The binder covers a largely helical surface of an HTH LuxR-type domain-containing protein from Alphaproteobacteria, where small and branched nonpolar side chains lie beside charged residues and stretches of loop.

Target sequence: MQTHRIKPPDLSVDVRLSHRERECLSWVAQGKSSTDIACILNISPRTVDSYMEKVCAKLRVRTRIEAVAIAASEGLVSTGWEGEGAGQELL

Starting minibinder, 63 residues: QRELYLEIRYKDKIYNFYIDENGRLVFLDNGDPEDFRKVFDELDRLPKKSSFYIKFVRYKDLQ

Here is the predicted structure of the unmutated complex.
């Protein structure tokens, strides 16, 4: 039996990230800091940073902002478009 | 339809990016591209509770 040494399939962000990684990334997309996310998820800020480091590695980006951009382009994080009913009434 | 703006506020400056269909950030200002790369590196190093805010808007909904 021969193992395949190939790159992972080009999968969406939803399939490549764990549940916790997606939660953290979604909150970063909402402008939340690691401290904020830690409070929301009842975990330590260091744990949040660890999840975001893994997210960046899996998405092959260097920064969490770049990771957010990829996820937003795939419609996997709330960008305020569908949920902006609460946040867009400014005019 | 899937045009996104990303506004980042950092150190009393506002940086605007367009997010393309591949998830890449495109700098929209006349600034030097090297300047926003420095901003990205600094944002990764910031204290966890401070300093930047993210706002997403569709390109045509800025009115």
């Amino acid at each position: 039996m021969q193992t395949h040494r190939i790159k992972p399939p080009d999968l969406s962000v939803d399939v490549r990230l764990s549940h916790r990684e997606r939660e953290c990334l979604s909150w970063v997309a909402q402008g939340k800091s690691s401290t904020d996310i830690a409070c929301i998820l009842n975990i330590s800020p260091r744990t949040v940073d660890s999840y975001m480091e893994k997210v960046c590695a899996k998405l092959r980006v260097r920064t969490r902002i770049e990771a957010v951009a990829i996820a937003a382009s795939e419609g996997l994080v709330s960008t305020g478009w569908e949920g902006e009913g609460a946040g867009q009434e400014l005019l | 339809q899937r045009e996104l703006y990303l506004e980042i506020r950092y150190k009393d400056k506002i940086y605007n990016f367009y997010i393309d269909e591949n998830g890449r950030l495109v700098f929209l200002d006349n600034g030097d591209p090297e300047d926003f790369r420095k901003v990205f590196d600094e944002l990764d190093r910031l204290p966890k509770k401070s300093s930047f805010y993210i706002k997403f808007v569709r390109y045509k909904d800025l009115q």

Every structure and every verdict on binding here comes from computation, not experiment. Each design is built from, and compared with, the best so far, called the incumbent.

## Design 1

Leu4→Pro in the first strand and Arg58→Glu in the fourth leave the design behind in the prediction. Neither it nor the starting binder docks reliably, so contacts cannot explain the result, although proline generally disrupts strands.

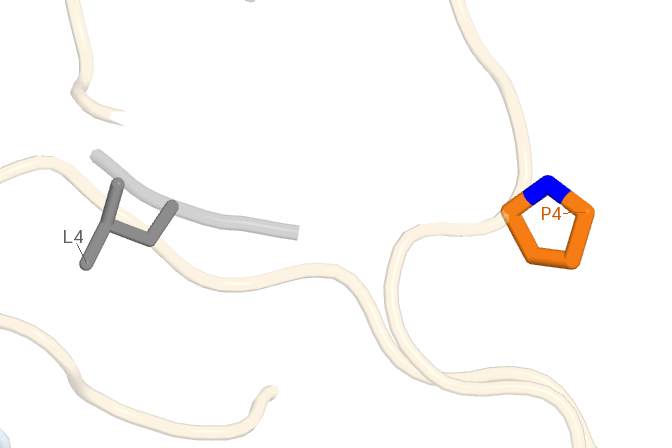
Leu4→Pro, with the old binder overlaid on the new pose; close-ups show old side chains gray, new ones orange and target residues blue, though none is near enough here. Each close-up shows one of several predicted models, with close polar atoms joined by dashes; the description keeps to bonds found in a majority of the models.

## Design 2

Ile19→Ser in the second strand, Asp44→Tyr in the helix and Val57→His in the fourth strand are together inferior by the score. Placement remains uncertain, leaving no interface to interpret.

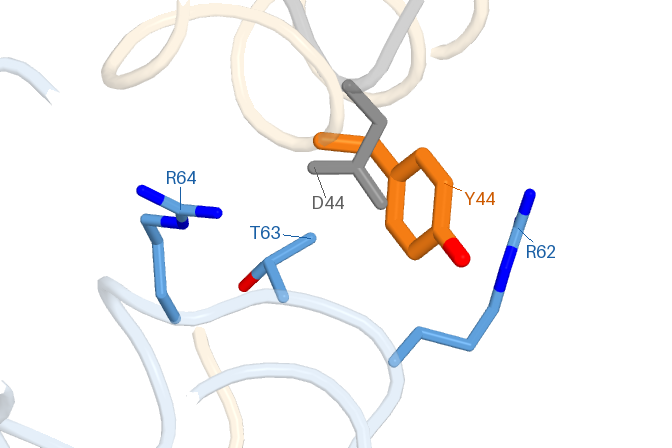
Asp44→Tyr with target Arg62, Thr63 and Arg64.

## Design 3

With Gln1→Ser at the terminus and Phe40→Leu and Pro47→Ala in the helix, the design comes out far ahead in the prediction and becomes the incumbent. A credible pose emerges: Leu40 rests against target Ile65 and Glu66, and Ala47 forms a backbone hydrogen bond with target Ser34, while Ser1 makes no lasting contact. Removing proline restores an amide hydrogen and may permit that pairing, but its share of the gain is not isolated.

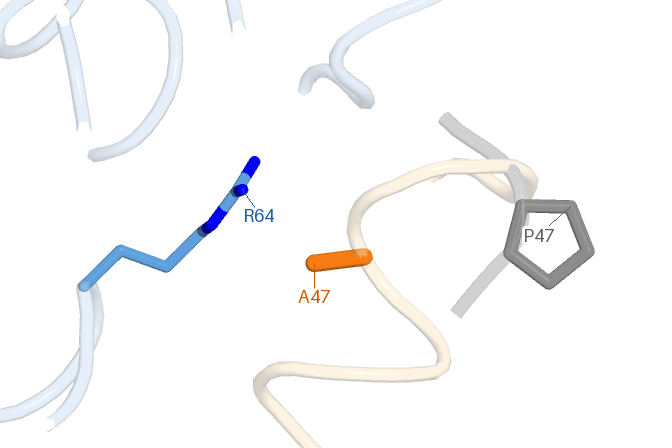
Pro47→Ala near target Arg64, with the old binder overlaid on the new pose.

## Design 4

Phe52→Arg in a loop, with Lys55→Ile and Phe56→Val in the fourth strand, falls behind in the prediction. Arg52 loses phenylalanine's backbone bond to target Gly31, and Val56 gives up target Val68, Ala72 and Thr79. In the shifted pose, Ile55 trades a salt bridge to target Glu89 for contact with Ile65, apparently too little compensation.

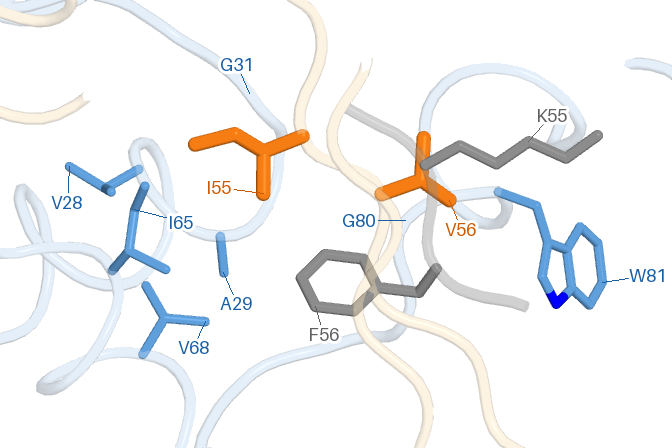
Phe56→Val and Lys55→Ile with target Ile65, Val68, Gly80 and Trp81.

## Design 5

Arg2→Pro near the terminus and Phe56→Ile are superior by the score, and both carry forward. Position 2 stays off the interface, while Ile56 retains only target Ala72 among phenylalanine's partners. Binder Ile54 gains target Gly31 but loses Gln30, and binder Phe52 sheds packing, so the contacts do not readily explain the gain.

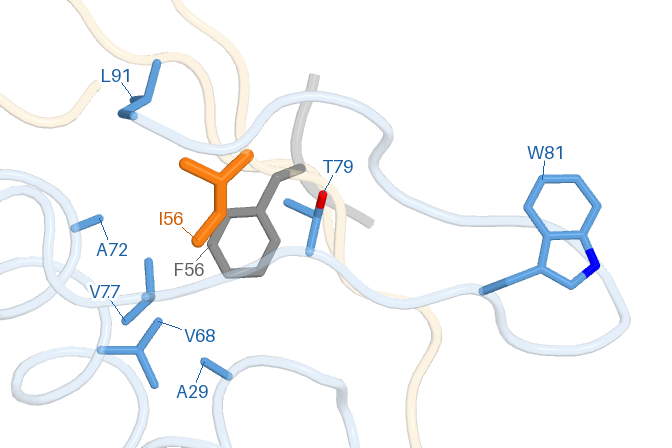
Phe56→Ile among target Val68, Ala72, Val77 and Thr79.

## Design 6

The helix replacements Ala47→Asp and Lys48→Gln come out far behind in the prediction. Asp47 adds a salt bridge to target Arg64, but Gln48 loses lysine's backbone bond to target Ser34 and its contact with Asp49. Those losses, or aspartate's low helix propensity, may outweigh the new charge pair.

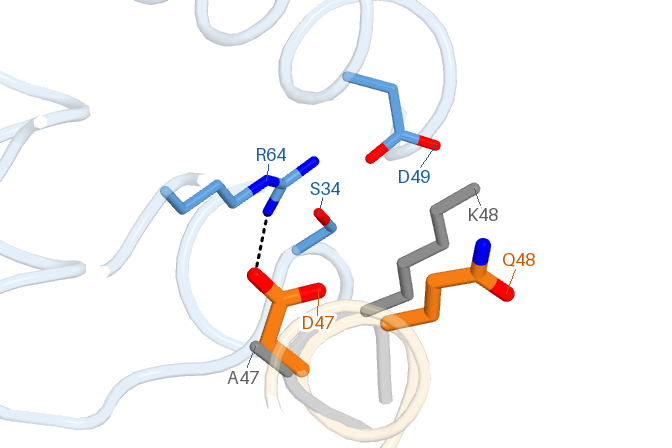
Lys48→Gln and Ala47→Asp with target Ser34, Asp49 and Arg64.

## Design 7

Asp20→Lys in the second strand and Phe52→Met finish about level with the incumbent, which stays. Although the pose moves, position 20 still only grazes target Ser73, and Met52 keeps the bond to target Gly31, a main-chain interaction that needs no aromatic ring.

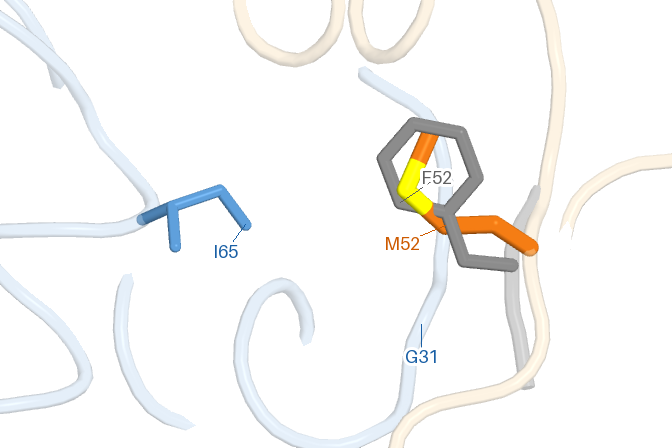
Phe52→Met beside target Gly31 and Ile65.

## Design 8

Combining Leu6→Phe in the first strand, Ser51→Asn in a loop and Ile56→Val proves inferior by the score. Phe6 reaches target Ala69 and Ala72, and Asn51 hydrogen-bonds to target Ser33 and Asp36. However, the binder shifts, and its residues 4 and 56 both lose target Ala72. The larger ring may displace its neighbours.

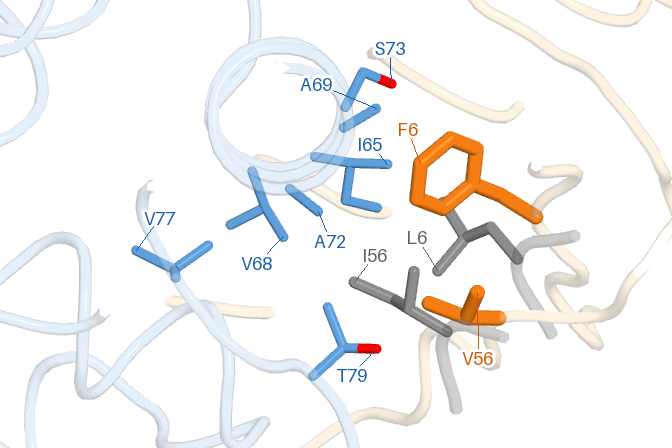
Ile56→Val and Leu6→Phe with target Ala69, Ala72 and Thr79.

## Design 9

Gly23→Pro and Leu25→Val in the third strand, plus Lys55→Arg, come out behind in the prediction. Where Leu25 covers target Ile65, Glu66 and Ala69, Val25 meets target Ile6 in an altered pose. Pro23 loses glycine's glancing contacts, and position 55 moves from target Gly87 to Glu82. The third strand's departure from the target helix is a plausible cost.

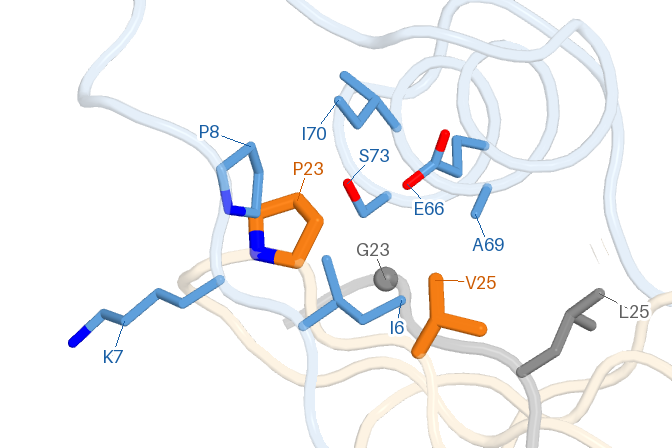
Leu25→Val and Gly23→Pro with target Ile6, Glu66 and Ala69.

## Design 10

Asn22→Gln in a loop, Arg24→Tyr in the third strand and Ser51→Thr yield an inferior design by the score. Unlike the arginine, Tyr24 lies along target Arg5, Ile6 and Lys7, while Thr51 bonds to target Asp36. The binder repositions and its Leu25 loses target Ile65, suggesting that the target's N-terminal segment is a poor substitute for the helical patch.

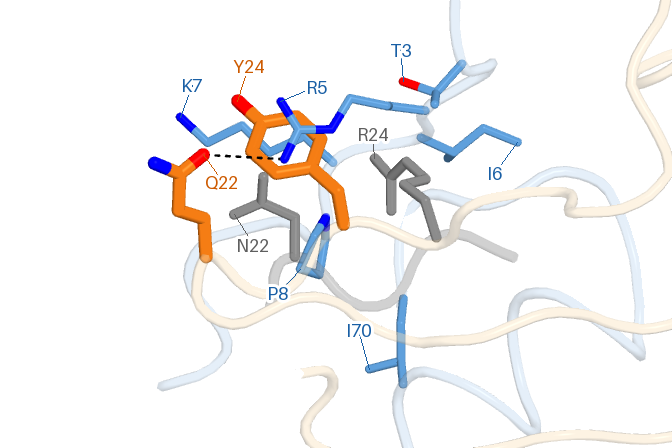
Arg24→Tyr and Asn22→Gln near target Arg5, Ile6 and Lys7.

## Design 11

Leu25→Tyr and Arg58→Thr put the design ahead in the prediction, making it the incumbent. Tyr25 relinquishes target Ile65 and Ala69 but adds a hydrogen bond to Glu66. As the pose adjusts, binder Leu6 settles onto target Ile65, Val68 and Ala69. These gains seem to outweigh losing Arg58's salt bridge to target Glu89 and its contact with Leu91.

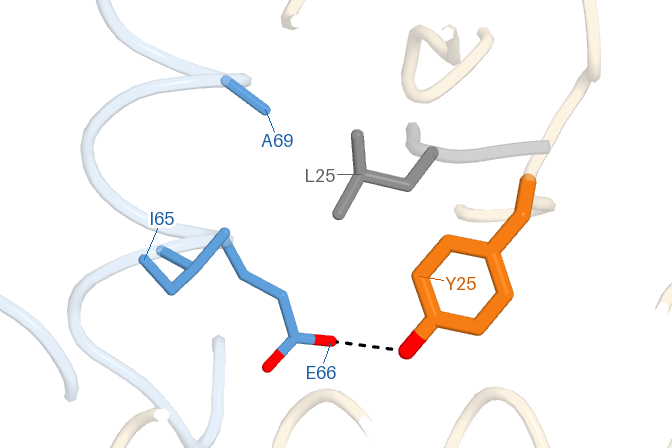
Leu25→Tyr with target Ile65, Glu66 and Ala69.

## Design 12

Val57→Ile and Thr58→Pro are far inferior by the score. Neither position engages the target before or after, yet binder Leu6 loses target Ile65 and binder Ile54 loses target Ala29. Proline may distort the fourth strand and disturb the interface indirectly.

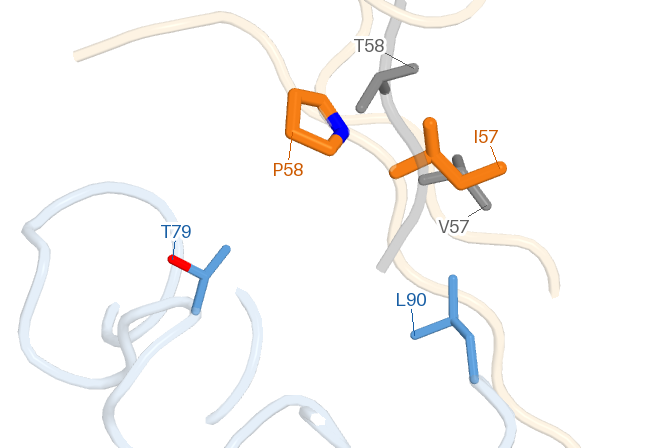
Thr58→Pro and Val57→Ile with target Thr79 and Leu90.

## Design 13

The prediction places Lys48→Glu with Ile56→Trp behind the incumbent. Glu48 keeps the backbone bonds to target Ser34 and Thr35 but brings a negative charge near target Asp49, which probably repels it. Bulky Trp56 exchanges target Val68 and Val77 for Thr79, so either replacement could be responsible.

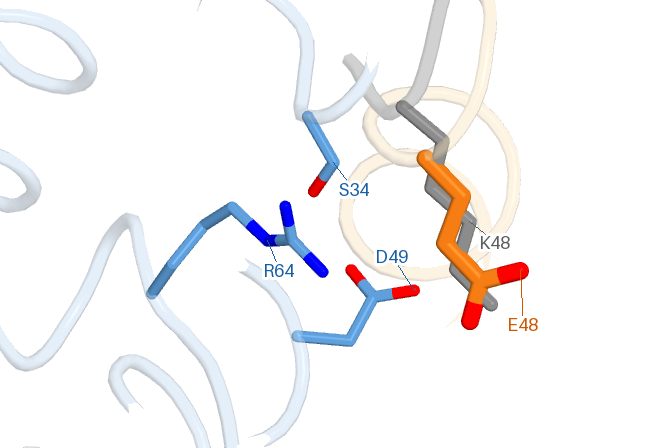
Lys48→Glu beside target Ser34, Asp49 and Arg64.

## Design 14

Lys48→His and the fourth-strand replacement Ile54→Leu roughly tie by the score and are not kept. His48 preserves the backbone pairing and hydrogen-bonds to target Asp49. Leu54 loses target Gln30 but still covers Ala29, Ile65 and Val68. Both appear to conserve the useful chemistry.

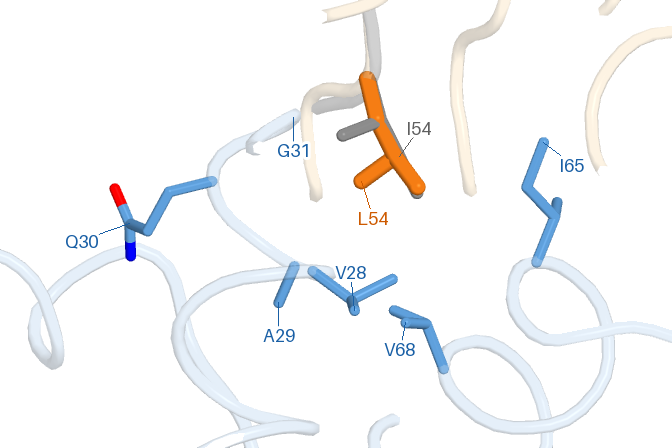
Ile54→Leu among target Ala29, Gln30, Ile65 and Val68.

## Design 15

The reversion Tyr25→Leu, paired with Thr58→Pro, lands behind in the prediction. Leu25 regains its earlier contacts but cannot hydrogen-bond to target Glu66, and binder Leu6 loses target Ile65, Val68 and Ala69. This mirrors design 11 and supports a role for tyrosine, though the proline confounds the comparison.

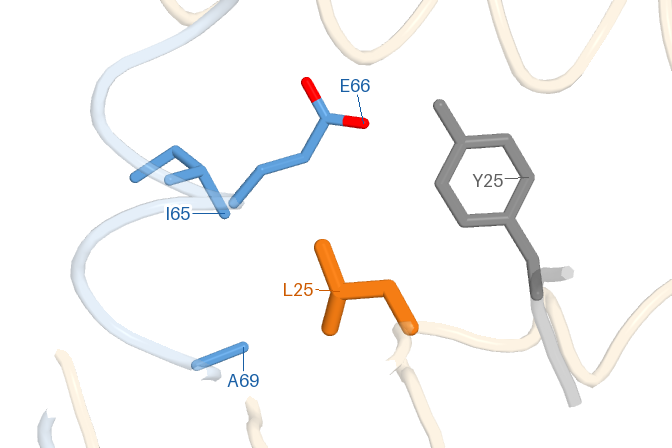
Tyr25→Leu with target Ile65, Glu66 and Ala69.

## Design 16

Leu6→Tyr and Ile8→Tyr in the first strand, with Ser51→Ala, come out far behind in the prediction. Both strand positions lose target Ile65, the pose changes, and binder Tyr25 loses its bond to target Glu66. Tyr6 does bond to the backbone of target Ala69, but the rings seem too large here. Position 51 remains peripheral.

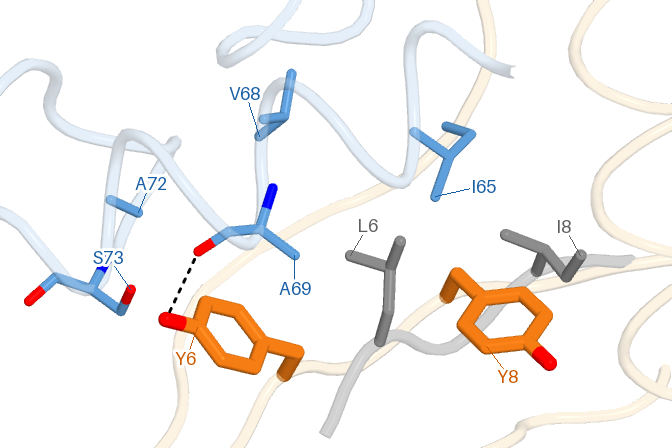
Leu6→Tyr and Ile8→Tyr with target Ile65, Val68, Ala69 and Ala72.

## Design 17

By the score, Ala47→Phe with Phe52→Tyr is inferior. Phe47 spreads over target Val28, Gly31, Ile65 and nearby residues, while position 52 loses its packing against target Val28 and Gly31. Binder Ile8 and Ile54 also lose contacts. The two rings may compete for the same surface.

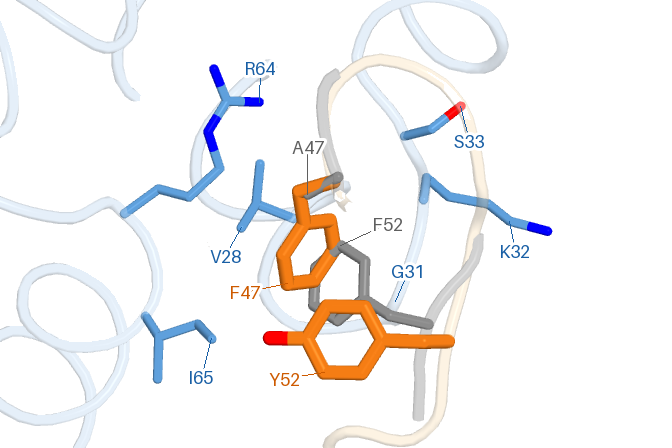
Ala47→Phe and Phe52→Tyr with target Val28, Gly31, Arg64 and Ile65.

## Design 18

Ile19→Trp, Ser51→Ala and Ile54→Val trail the incumbent in the prediction. Of target Glu66, Ala69 and Ile70, position 19 retains only Ala69. The shorter Val54 keeps target Ala29 but no longer reaches Gln30, Ile65 or Val68. With position 51's contacts unchanged, thinner nonpolar packing is the likely cause.

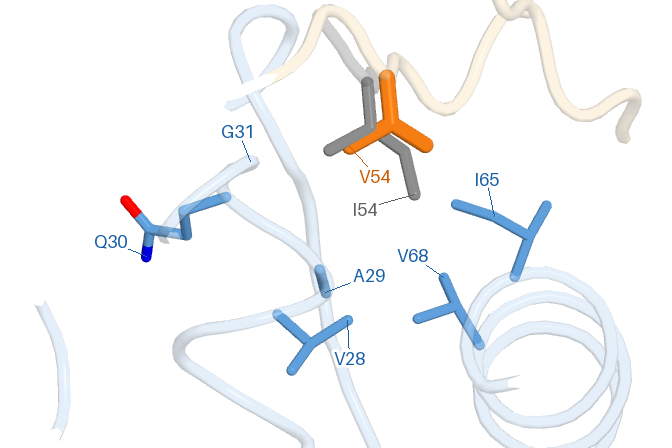
Ile54→Val among target Ala29, Gln30, Ile65 and Val68.

## Design 19

Together, Ile19→Thr, Phe52→Tyr and Thr58→Val are far inferior by the score. Small, polar Thr19 only skims target Ala69, and Val58 brushes target Ala72. Tyr52 bonds to the backbone of target Val28 but leaves Ile65. The shifted pose also costs binder Leu6 packing and binder Tyr25 its hydrogen bond, so the damage probably extends across the sheet.

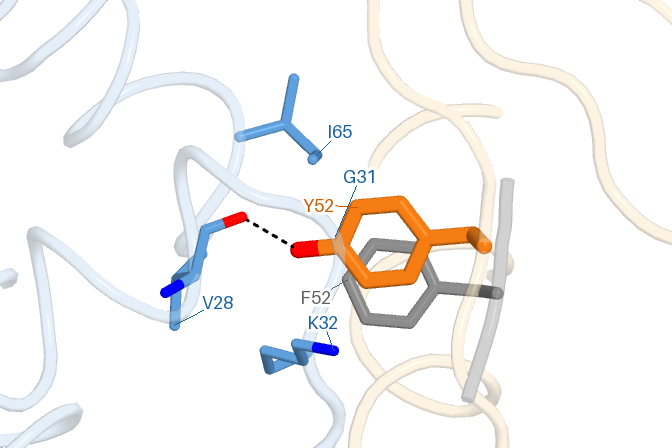
Phe52→Tyr with target Val28, Gly31, Lys32 and Ile65.

## What the target wants

Design 11 is the best overall, far ahead of the start in the prediction and with a confidently modelled interface. It carries Gln1→Ser, Arg2→Pro, Leu25→Tyr, Phe40→Leu, Pro47→Ala, Phe56→Ile and Arg58→Thr.

Final sequence: SPELYLEIRYKDKIYNFYIDENGRYVFLDNGDPEDFRKVLDELDRLAKKSSFYIKIVTYKDLQ

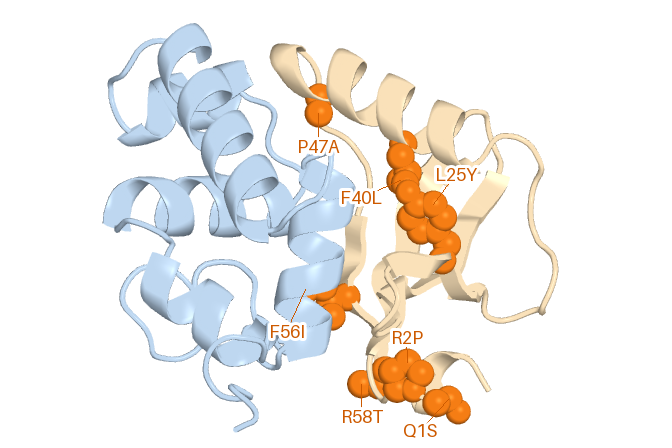
The final complex, with the target pale blue, the binder pale orange and side chains that differ from the start as orange spheres.

The predictions favor medium-sized aliphatic side chains over the target patch around Ile65, Val68, Ala69 and Ala72, supplied by binder Leu6, Ile8, Ile19, Leu40, Leu43, Ile54 and Ile56. At the polar rim, binder Tyr25 and Arg37 engage target Glu66, and binder Asp44 pairs with target Arg64.

They also favor backbone pairing from binder positions 47 and 48 to target Ser34 and Thr35, and from 52 to target Gly31. Alanine suits 47, lysine or histidine suits 48 opposite target Asp49, and phenylalanine or methionine suits 52.

Because replacements come in groups, the cautions are inferences. In the binder, the predictions argue against proline in strands or at 47, an acid at 48, tyrosine at 52, large rings at 6, 8, 19, 47 or 56, and smaller side chains at 19, 54 or 56. New peripheral contacts are best avoided when they cost coverage of target Ile65 and its neighbours.